Substitutions in a minibinder against a bacterial rubrerythrin family protein

The target is a rubrerythrin family protein from bacteria.

Target sequence: MSEKTSENLHAAYEGESKAVVRLKVFAEKAEEEGYPEVARLFRAISESEAIHARNNLRLLDVVKDTETNLSESFARETKVAAVGYGSFIPVAESEGNGKAVTMFTWARDVEEVHAGLYEKALEHLLAEELPTYYICGVCGYVSDGSLPDRCPVCGAPADRFFTQE

Starting binder sequence: SEEKAKKEFEKLKEKLKKAKTKKEIAKAIAEFFFKVGVNALRQMLPLKEGLKNGKYKNADELVAAVREAYLKALEAQRRQ

This is the structural model for those sequences.
Amino acid sequence: MSEKTSENLHAAYEGESKAVVRLKVFAEKAEEEGYPEVARLFRAISESEAIHARNNLRLLDVVKDTETNLSESFARETKVAAVGYGSFIPVAESEGNGKAVTMFTWARDVEEVHAGLYEKALEHLLAEELPTYYICGVCGYVSDGSLPDRCPVCGAPADRFFTQE
Amino acid sequence: SEEKAKKEFEKLKEKLKKAKTKKEIAKAIAEFFFKVGVNALRQMLPLKEGLKNGKYKNADELVAAVREAYLKALEAQRRQ
């Protein structure tokens, strides 16, 4: 595959992936403002973008076997927490942006939790146990197997969690 | 490192001698691979099947199986 087409596939994948999240947030706003018909449109287009992103990702040959994908995902999680968000926090503090400090701190703490989830996943594999994950809808914290009374990262109550299978 | 792996194998052996359930065994093995920093997901499949089928008679047999998986995972990692 040519270098230019590979660059274009990466650009398309990135833009499509960003649109998935952006459109879901636009749908939430449309619901809040009383435009459920427009919210439906935003969600439908978000799904369309997810399909495009998936197809482009597969052409980039970055979907490997599960062992490779797991290793790369774990390495990325540790890099994002330590190098990414960890480096953003002092800058936001020096700028006096308390909301950004909070968001970056939550993200860092959540990403650090992800590392332990990878170890627990190996345990589940060997024990033949399918886990239930509970996700905090406020900060993205993931609990393996139990619903906490409050999110240990952001303090949100249990009714803000949802499950993922 | 070889020194770190040797220490982690000794810890694994002690944990497996005390383990009474498949879950305790699974936890000890998962901790071992996580601490030695080797991605052994593919090599864990034979371990999973062996545990399921009662292949391992004692802790020493299980440690030997984990050692084999570890060495295979190291070899696979170095070829990449």

All structures and outcomes here are computed predictions, not measurements.

1. The first round makes the substitution L41I in a binder loop, and predicted binding stays about the same. Both isomers lie against target E67 and L70, with isoleucine trading T66 for S71. Binder N39 also moves its hydrogen bond from the backbone of target E67 to S71. The contacts seem merely rearranged, and the starting design is retained.

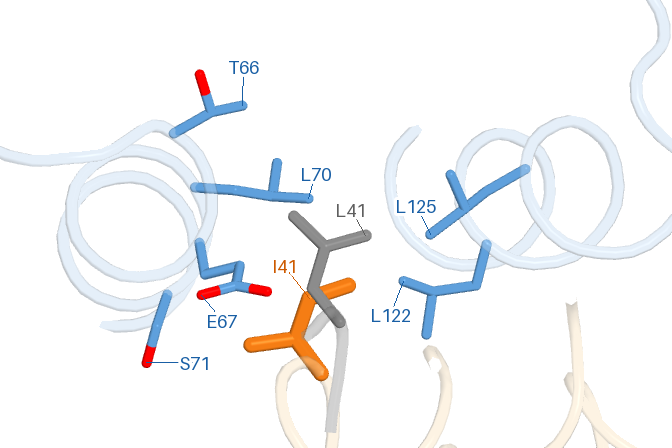
L41I beside target T66, E67, L70 and S71, with the old side chain gray, the new one orange and target residues blue. Throughout, dashed lines are the polar contacts of just the one model drawn; a bond that most other predictions lack is treated as absent in the text.

2. L41F with L62I comes out ahead in the prediction. Binder F41 leaves target T66 and E67, keeps L70 and reaches S71, F74, Y118 and L122, a largely hydrophobic patch suited to an aromatic ring. Binder F33 gains target L122, and binder N39 now hydrogen-bonds to the backbone of target S71. Position 62, in binder helix 4, makes no consistent target contact before or after, so F41 is the likelier cause, though it is not tested alone. Both substitutions carry forward.

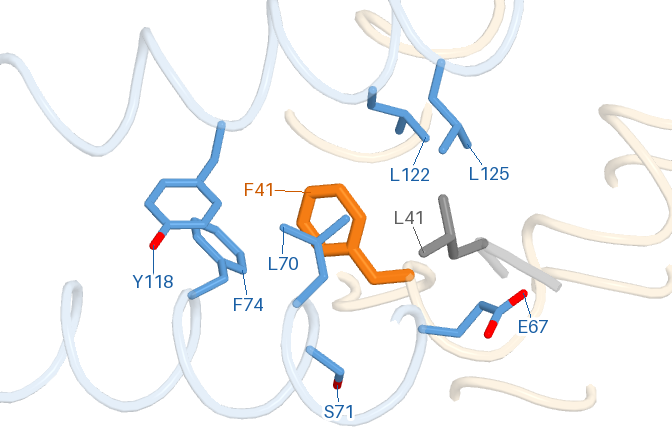
L41F among target L70, S71, F74, Y118 and L122.

3. Combining F34T and F41M is predicted to impair binding relative to the best design so far. In binder helix 2, F34 covers target F74, Y118, E119 and L122, whereas the smaller threonine reaches only E119. Binder M41 leaves the ring's patch for target E67 and L125. Lost aromatic packing plausibly explains the decline, but the two effects are not separated, and neither substitution is kept.

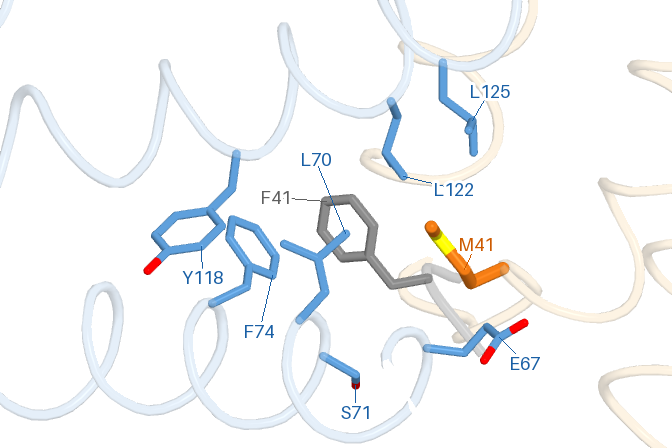
F41M with target E67, L70, F74, Y118, L122 and L125.

4. With N39L alone, the modelled interaction gets weaker. This binder loop asparagine hydrogen-bonds to both the backbone and side chain of target S71 and touches F74. Leucine keeps only the F74 contact, and binder F41 also slips away from target S71 and F74. The amide probably helps position the loop, which a nonpolar side chain of similar size cannot do. N39 stays.

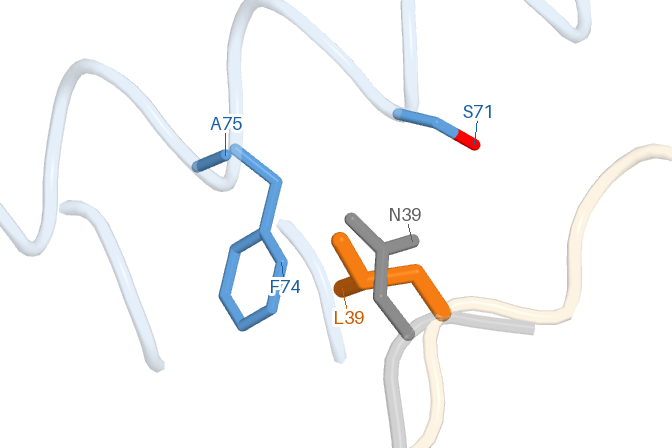
N39L near target S71, F74 and A75.

5. The pair F33H and K52S comes out behind in the prediction. Histidine in binder helix 2 keeps the contact with target L122 and adds F74, but brings a more polar ring to these hydrophobic residues. In binder helix 3, serine only grazes target E128, with which lysine forms a salt bridge. Either change could be responsible, and both are dropped.

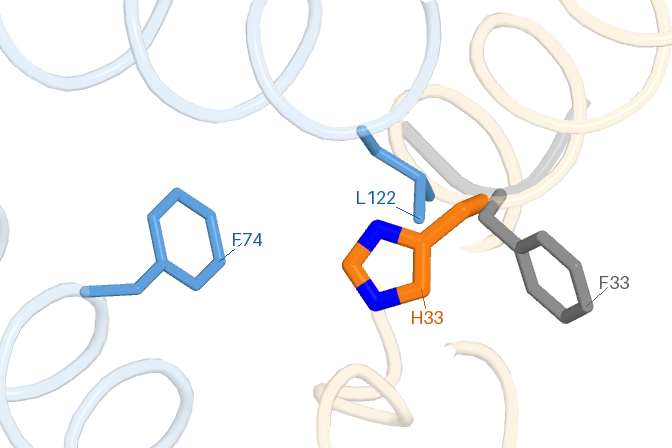
F33H beside target F74 and L122.

6. K22H together with K48G is predicted to impair binding severely. Beforehand, binder K22 in helix 2 touches target A127 and forms a salt bridge with E128, while binder K48 in helix 3 rests against target L125. The variant cannot be placed reliably, so its contacts are unknown. Histidine is shorter than lysine and mostly uncharged, and glycine tends to destabilize helices, so either might contribute. Both lysines remain.

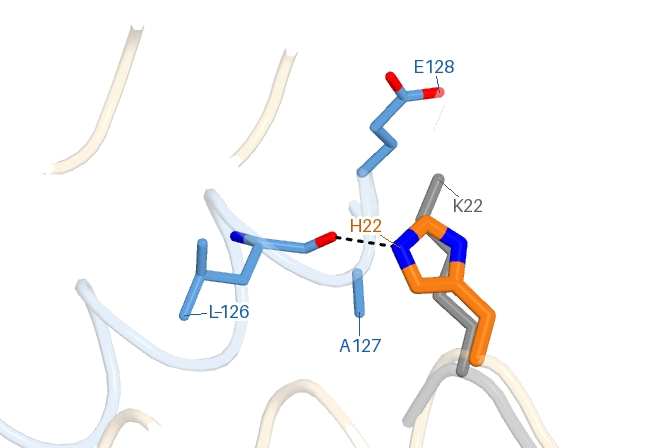
K22H near target L126, A127 and E128.

7. When K23E is paired with A30L, the design falls far behind in the prediction. Both sites are in binder helix 2, where K23 forms a salt bridge with target E129 and A30 nestles against target L122 and E123. No dependable binding arrangement emerges for the variant. The charge reversal could repel E129, and leucine may need more room than the helices allow. Neither is adopted.

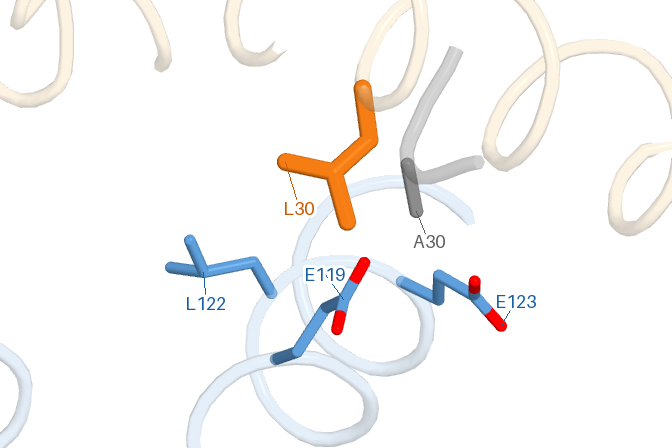
A30L facing target E119, L122 and E123.

8. F41Y and K52L make the modelled interaction much weaker. Tyrosine preserves the ring's contacts and adds a hydrogen bond to the backbone of target Y118. Leucine still touches target E128 but cannot form the salt bridge, and binder L51 loses target L126. The contacts alone do not explain so large a drop. Burying a hydroxyl may be costly, and the missing charge pair echoes round 5, but neither is isolated. The pair is discarded.

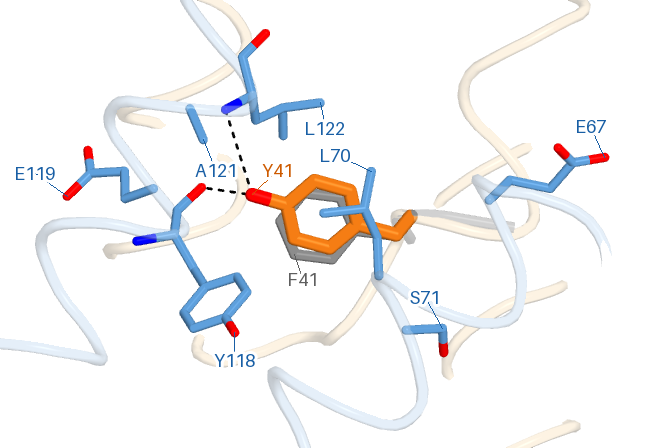
F41Y among target L70, S71, Y118 and L122.

9. M44L with L45K, both in binder helix 3, is predicted to improve binding. Leucine at 44 keeps target L122 but gives up methionine's contact with L126. At 45, leucine's contact with target E67 dwindles to a light brush from lysine. These contacts do not account for the gain, although a less flexible side chain at 44 or a positive charge near E67 might help. Both join the best design so far.

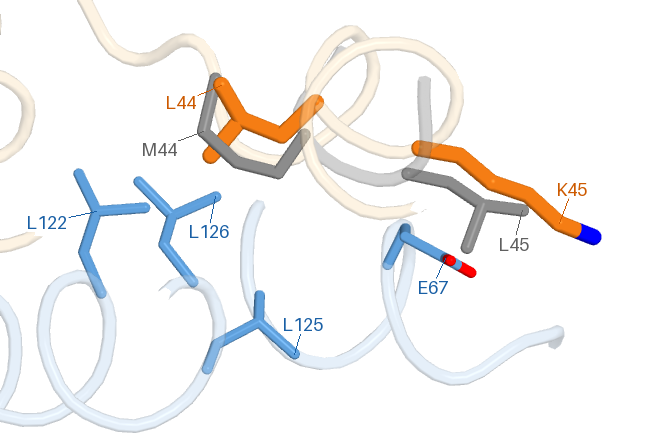
M44L and L45K with target E67, L122, L125 and L126.

10. After F34K and I62F, the prediction is essentially level. Binder K34 keeps target E119 but loses F74, Y118 and L122, while position 62 still lacks a consistent target contact. Binder K48 gains a salt bridge with target E128, which may compensate. The ring at 34 thus appears replaceable here, suggesting that F41M contributes to the loss in round 3. The best design so far is unchanged.

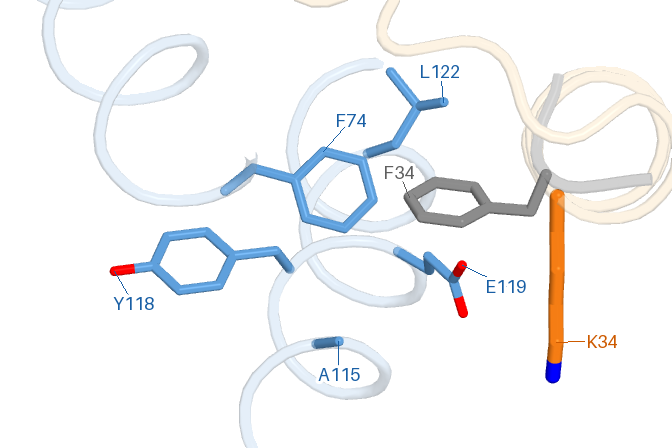
F34K near target F74, Y118, E119 and L122.

11. This round combines N39L with the reversion L44M, and it comes out far behind in the prediction. Binder L39 again forfeits the hydrogen bonds to target S71. Methionine regains target L126, while binder F34 loses target Y118 and L122. The result agrees with round 4, and undoing part of round 9 may add to the cost. N39 and L44 are retained.

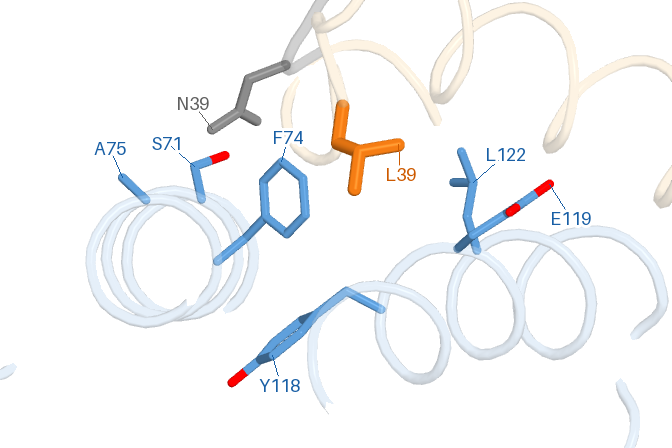
N39L with target S71, F74, A75, Y118 and L122.

12. The single substitution A40P makes the modelled interaction stronger. Alanine at this binder loop position has no consistent target contact, and proline only skims target L122. Binder K22 even loses its close packing against target E128, so the contacts offer little explanation. Proline restricts the backbone and may hold its neighbours, N39 and F41, in a shape that fits the target. P40 carries forward.

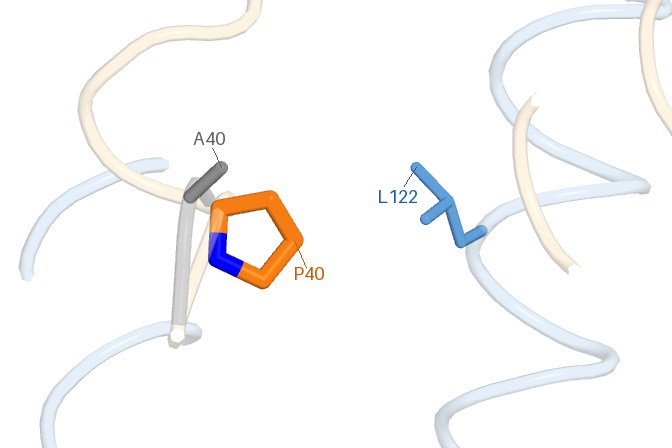
A40P beside target L122.

13. With K27Y and A30F, predicted binding is greatly impaired. In binder helix 2, K27 lies along target E123, and A30 sits against target L122 and E123. The variant's placement is too uncertain to read new contacts. As in round 7, bulk at 30 may force the helices apart, although losing a positive charge near E123 could also matter. Both are set aside.

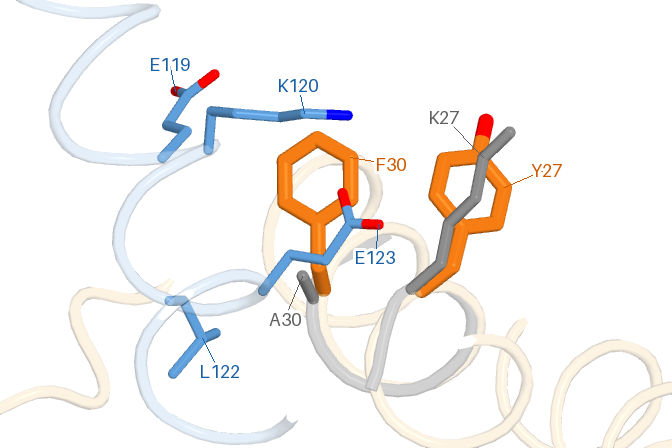
A30F and K27Y facing target E119, K120, L122 and E123.

14. K48E leaves the modelled interaction about as strong as before. Like lysine, glutamate touches target L125, though it brings a negative charge near target E67. Positive charge at binder position 48 therefore seems dispensable, perhaps because either side chain's carbon stem can supply the contact, which glycine in round 6 cannot. K48 stays.

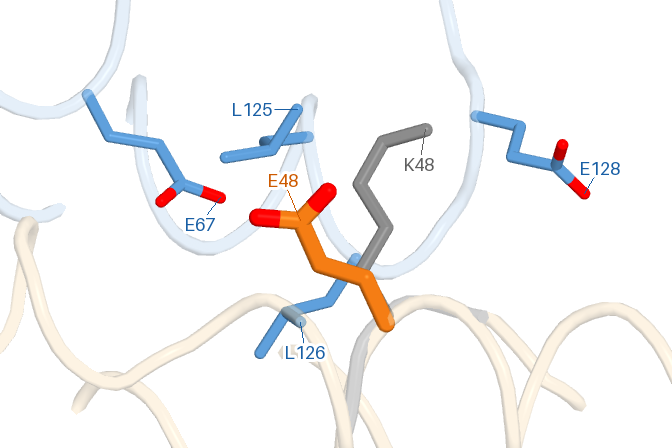
K48E near target E67, L125, L126 and E128.

15. K27R plus A30E lands far behind in the prediction. The original residues meet target E123 and, for alanine, L122, but the variant has no trustworthy position on the target. Arginine preserves the charge at 27, whereas glutamate adds both bulk and a negative charge beside E123. Crowding at binder position 30 would fit all three replacements tried there, although each comes with a second substitution. Neither change is kept.

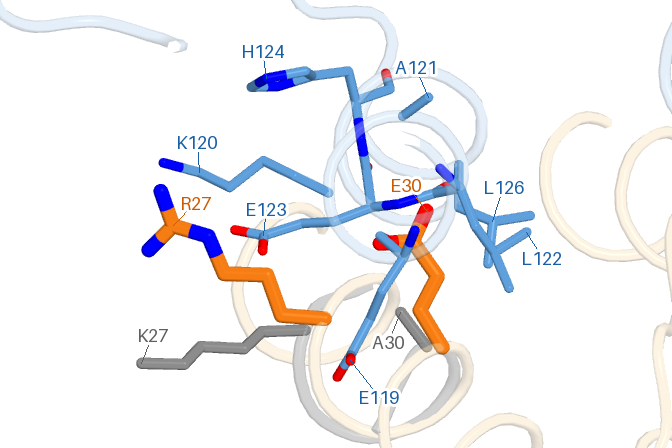
A30E and K27R laid onto the earlier design's pose, near target E119, L122, E123 and L126.

The best design overall comes from round 12. It carries A40P, L41F, M44L, L45K and L62I, and comes out far ahead of the start in the prediction, with a confidently modelled interface.

Final binder sequence: SEEKAKKEFEKLKEKLKKAKTKKEIAKAIAEFFFKVGVNPFRQLKPLKEGLKNGKYKNADEIVAAVREAYLKALEAQRRQ

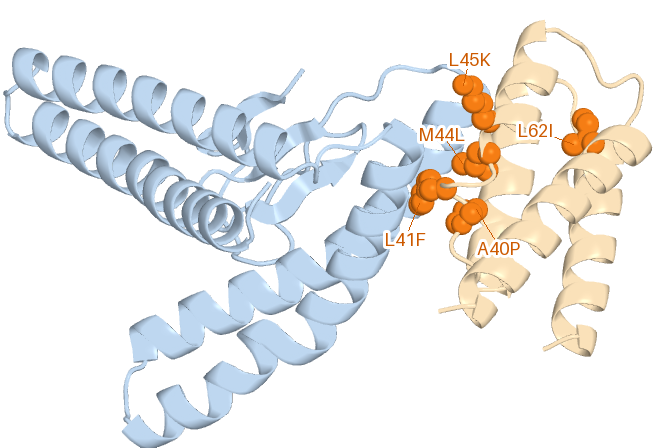
The final complex, with the target pale blue, the binder pale orange and side chains that differ from the start as orange spheres.

Against this target, the predictions favor a binder loop that sets F41 on target L70, F74, Y118 and L122, with N39 hydrogen-bonding to target S71 and a proline between them. They favor small A30 against target L122 and E123, flanked by the binder's nonpolar A26, I29 and F33, and they prefer L44 and K45 as a pair. Binder K22, K23 and K52 complement target E128 and E129, though none is tested alone. Binder positions 34 and 48 appear more tolerant, accepting lysine and glutamate respectively. The predictions argue against leucine at 39 and, on the evidence of paired substitutions, against larger residues at 30, methionine or tyrosine at 41, and removal of the lysines that bridge to the target's acidic loop.